# Editing an antibody Fv against an anti-sigma factor antagonist

The target is an anti-sigma factor antagonist from Bacteroidota: MKYQTELKDNILYIRLEGDLIAGADTQQMIDSVDDMQEGNVLLCAVDLSNVRFMDSSGMGVLVSLLTKFRNRGGELVLIKPSDHIRKLLIVTKLNAIFTIAENDDFAAQFLKESTY

The starting Fv, numbered sequentially along each chain: VH: EVQLLESGGGLVQPGGSLRLSCAASGFTFSDYGMSWVRQAPGKGLEWVSSINRDGDRAYYADSVKGRFTISRDNSKNTLYLQMNSLRAEDTAVYYCARDSERGLTPFGALAVWGQGTTVTVSS VL: QAVLTQPASLSASPGASASLTCTLRSGISVRDYSIYWYQQKPGSPPQYLLRYYSDSDKQQGSGVPSRFSGSKDASANAGILLISGLQSEDEADYYCMILDLIIRVFGGGTKLTVL

Every structure here is predicted, and each binding outcome is computed from the modelled interface rather than measured.

## Round 1: VH R57->K

In CDR-H2, VH R57 hydrogen bonds to target T99 and the backbone of target F98. What happens with lysine in its place?

Predicted affinity is about the same, and the starting design remains the parent. Lysine keeps the backbone bond but not the one to T99, which suggests the latter adds little.

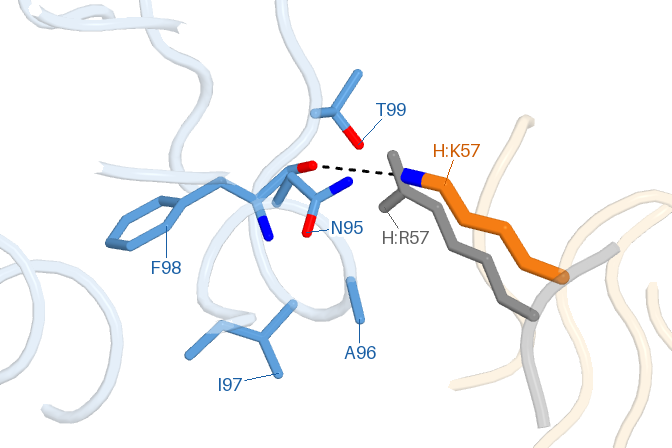
VH R57->K beside target F98 and T99, with the old side chain gray, the new one orange and target residues blue. In every panel, a dashed line is a polar contact in that particular model; the discussion ignores those that don't recur across predictions.

## Round 2: VL L101->I

VL L101 in CDR-L3 rests against target helix residues L66 and T67, and its backbone bonds to target N71. How does its isomer, isoleucine, compare?

It ranks better and becomes the parent. Isoleucine meets target I97, and its backbone bonds to target R70 as well as N71. Branching closer to the backbone may seat the loop more snugly.

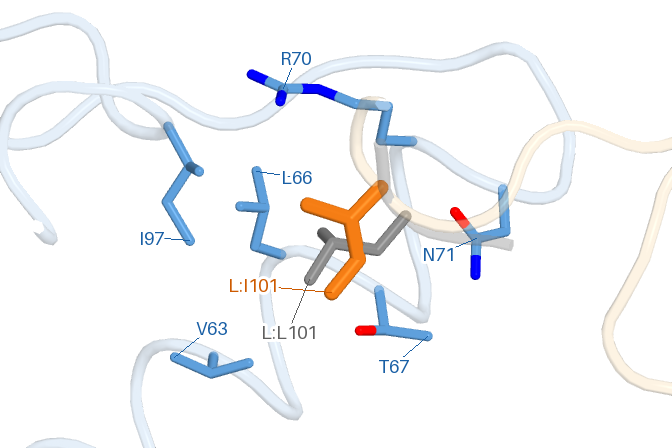
VL L101->I among target L66, T67, R70, N71 and I97.

## Round 3: VH T105->W and VL R104->W

VH T105 in CDR-H3 touches target F110, while VL R104 in CDR-L3 has no lasting target contact. What does tryptophan at both sites do?

The pair is predicted to strengthen binding and is carried forward. VH W105 lies against target R70 and E75, hydrogen bonding to the latter, while VL W104 finds no steady partner. The pose shifts, bringing VL D32 to target S64 and T67 and breaking the salt bridge from VH R53 to target E113. The broad VH ring may help, but neither edit is tested alone.

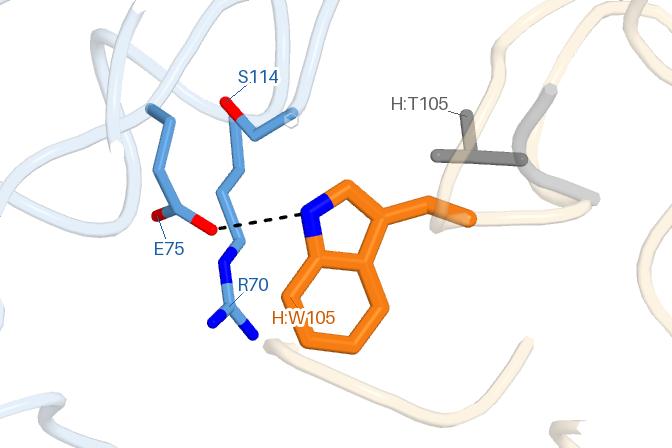
VH T105->W near target R70, E75 and S114, with the old binder laid onto the new pose.

## Round 4: VL Y53->Q

VL Y53 in CDR-L2 hydrogen bonds to target Q37 and leans on target R72. How does glutamine fare here?

Predicted affinity decreases, so the parent stays. Glutamine still touches R72 but loses the bond to Q37, probably because it lacks tyrosine's rigid reach.

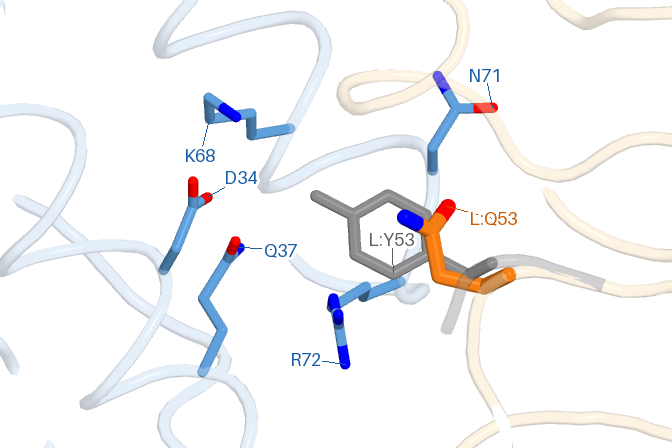
VL Y53->Q near target Q37, N71 and R72.

## Round 5: VL Y33->T and VL S34->Y

In CDR-L1, VL Y33 covers target T67 and N71, and VL S34 hydrogen bonds with N71. What if they become threonine and tyrosine, moving the ring along by one position?

The result is a large predicted loss, and both edits are dropped. The variant cannot be placed reliably on the target, so no contacts explain the loss or divide the blame.

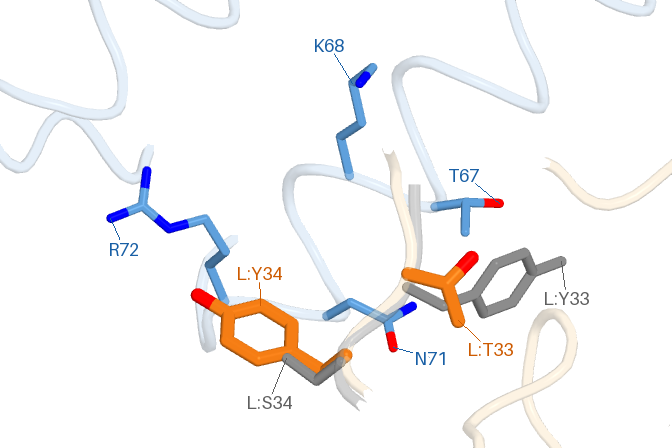
VL Y33->T and VL S34->Y laid onto the earlier design's pose, near target T67, K68, N71 and R72.

## Round 6: VL Y53->N and VL I102->W

VL Y53 engages target Q37 and R72, whereas VL I102 in CDR-L3 only grazes target R70. What comes of asparagine at the first and tryptophan at the second?

This variant ranks far worse, leaving the parent in place. Its pose is too uncertain to read. Asparagine may be too short to reach Q37, or tryptophan too bulky to fit, but their effects cannot be separated.

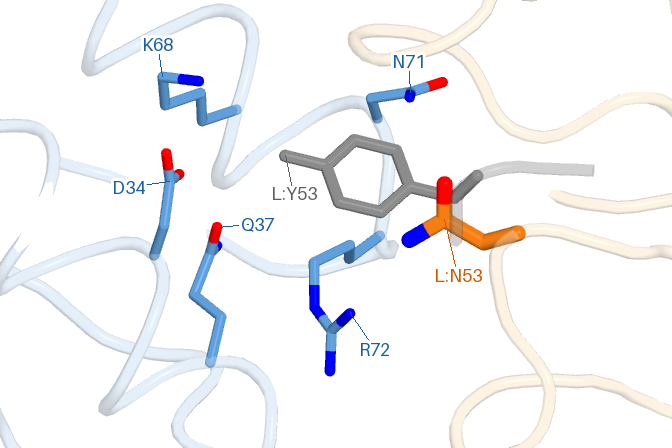
VL Y53->N with target Q37, K68 and R72.

## Round 7: VL I101->Y

VL I101 now nestles against target L66, T67 and I97. How does this largely hydrophobic patch respond to tyrosine?

Predicted affinity decreases sharply, and isoleucine stays. Tyrosine touches target V63 and I97 but gives up L66 and T67. The patch seems to suit a compact aliphatic side chain better than a long ring with a polar tip.

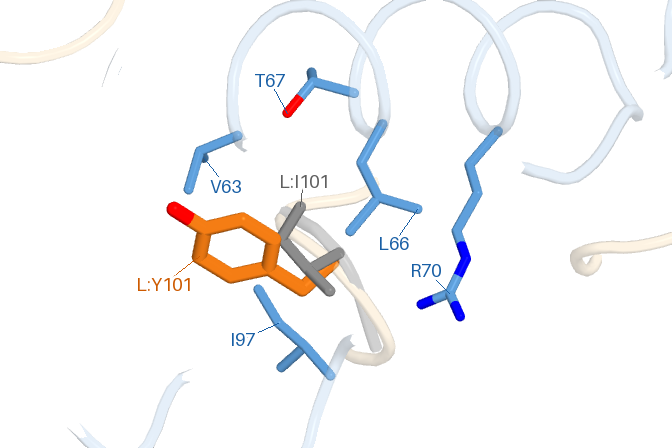
VL I101->Y among target V63, L66, T67 and I97.

## Round 8: VL Y33->S

The ring of VL Y33 lies across target T67 and N71. What is the effect of serine here, with its neighbours unchanged?

The edit is predicted to weaken binding greatly and is not kept. Serine only brushes N71, and nearby VL L99 loses its backbone bond to that residue while VL I101 leaves target L66. The ring probably both covers the helix and braces CDR-L3.

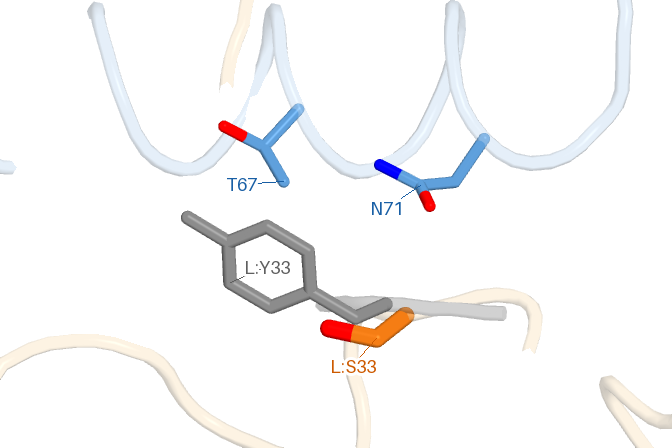
VL Y33->S beside target T67 and N71.

## Round 9: VL S34->G and VL L99->V

VL S34 and VL L99 both bond to target N71 through their backbones. The serine also bonds to the N71 backbone, and the leucine touches target R70. What if they shrink to glycine and valine?

The ranking hardly moves, and the parent is retained. Although the pose shifts and those side-chain contacts go, both new residues keep their backbone bonds to N71. Fresh contacts to N71 from VL R51 and VL Y53 may make up the difference.

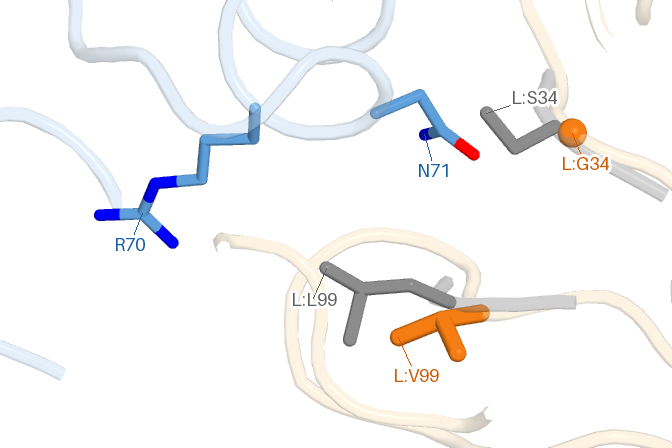
VL S34->G and VL L99->V near target R70 and N71.

## Round 10: VH E101->R

VH E101 in CDR-H3 makes only glancing contact with Y116, the target's last residue. What does reversing its charge do?

It brings a predicted gain, and this variant becomes the parent. Arginine settles against target Y116, as does VH N52, while VH R53 hydrogen bonds to target T115 and the Y116 backbone. VH W105 loses its contact with target R70 and its bond to target E75. Arginine's flat, cationic tip plausibly suits both an aromatic ring and the negative charge at the chain's end.

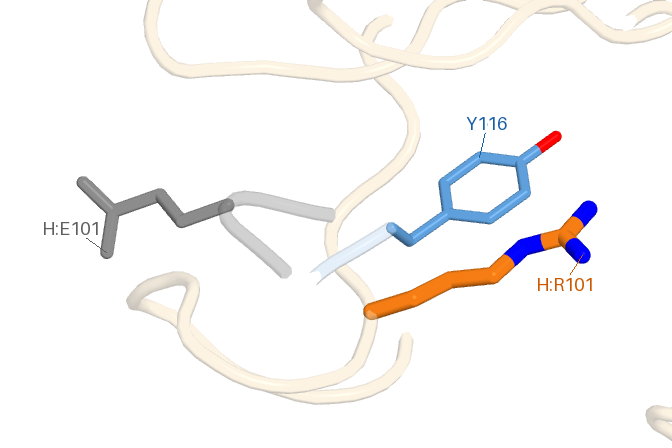
VH E101->R beside target Y116, with the old binder laid onto the new pose.

## Round 11: VH R102->L and VL S56->R

VH R102 in CDR-H3 stretches along target G73, G74 and E75, and VL S56 in CDR-L2 hydrogen bonds to target E38. How do leucine and arginine, respectively, compare?

Together they rank worse, and neither is kept. Leucine leaves that stretch and merely skims target Y116, while arginine touches E38 without a salt bridge. CDR-H2 also loses contacts with target T115 and Y116. Either edit could be responsible.

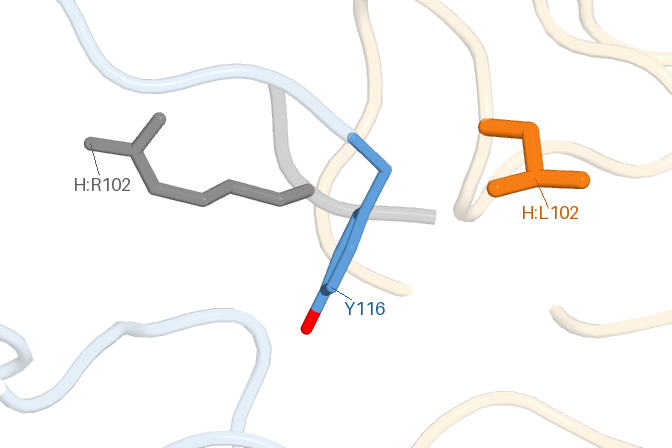
VH R102->L near target Y116, with the old binder laid onto the new pose.

## Round 12: VH R101->K

VH R101 sits against target Y116. What changes when lysine carries the positive charge?

Predicted affinity decreases, so arginine remains. Lysine scarcely meets Y116, VH N52 loses its contact there, and VH R53 no longer bonds to target T115. Charge alone appears insufficient, and arginine's planar shape probably matters too.

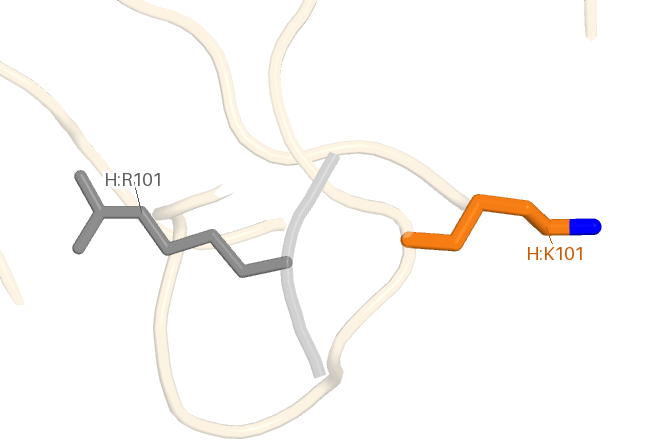
VH R101->K with the old binder laid onto the new pose and no target residue near enough to draw.

## Round 13: VH N52->Y

VH N52 in CDR-H2 also touches target Y116. What happens when it becomes a tyrosine itself?

The edit is predicted to weaken binding and is set aside. The new ring makes no stable target contact, and the bond from VH R53 to target T115 disappears. There may be too little room for it beside Y116.

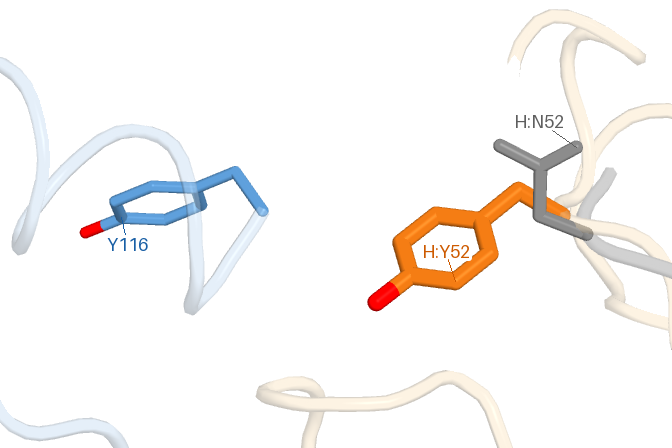
VH N52->Y near target Y116.

## Round 14: VH G33->S and VH D99->N

VH G33 in CDR-H1 and VH D99 in CDR-H3 each lightly touch target Y116. How do serine and asparagine, respectively, fare?

The pair gives a predicted loss, and the parent stands. Neither new residue holds a target contact, and VH N52 and VH R53 lose contacts with the target's tail. Added bulk or lost charge may disturb the space around Y116.

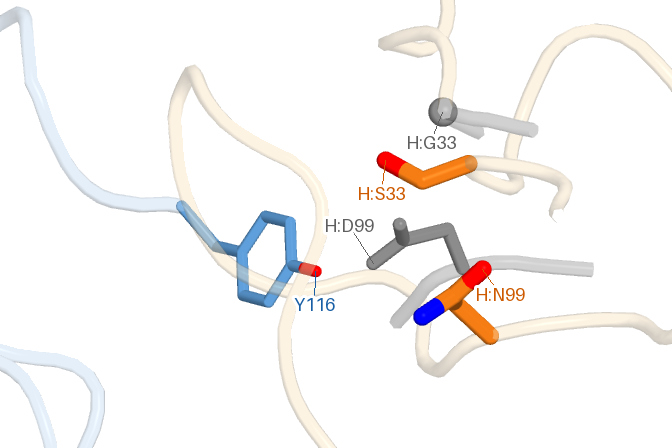
VH G33->S and VH D99->N near target Y116.

## What this target wants

The best design comes from round 10 and ranks far better than the start. It carries VL L101->I, VL R104->W, VH T105->W and VH E101->R, and its interface is confidently predicted.

Its sequence is: VH: EVQLLESGGGLVQPGGSLRLSCAASGFTFSDYGMSWVRQAPGKGLEWVSSINRDGDRAYYADSVKGRFTISRDNSKNTLYLQMNSLRAEDTAVYYCARDSRRGLWPFGALAVWGQGTTVTVSS VL: QAVLTQPASLSASPGASASLTCTLRSGISVRDYSIYWYQQKPGSPPQYLLRYYSDSDKQQGSGVPSRFSGSKDASANAGILLISGLQSEDEADYYCMILDIIIWVFGGGTKLTVL

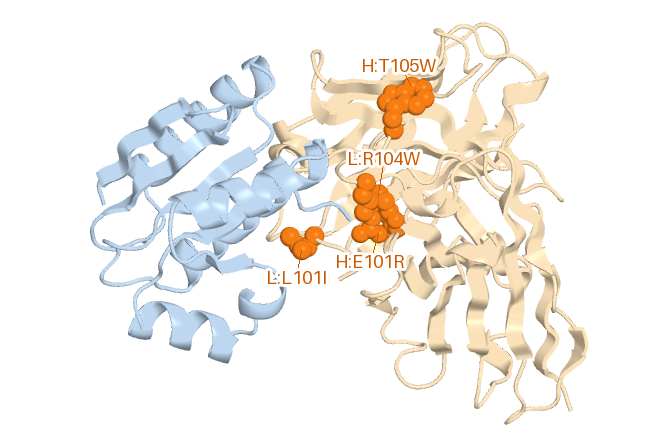
The final complex, with the target pale blue, the binder pale orange and side chains that differ from the start as orange spheres.

Along the target helix from S64 to R72, the predictions favor a compact, branched hydrophobe at VL 101 and tyrosine at VL 33. Target N71 is held by backbone bonds from VL 34 and VL 99, where smaller side chains are tolerated. Tyrosine at VL 53 spans target Q37 and R72. Modelled salt bridges, untested by any edit, join VL R31 to target D31 and D34, VL D32 to target K68, and VL D57 to target R72.

At the target's tail, the predictions favor arginine at VH 101 against Y116, supported by VH N52 and VH R53, with VH R102 lying along target G73 to E75. They disfavor trading the VL 33 and VL 53 rings for smaller polar groups, placing tyrosine at VL 101 or VH 52, and treating lysine as a substitute for arginine at VH 101.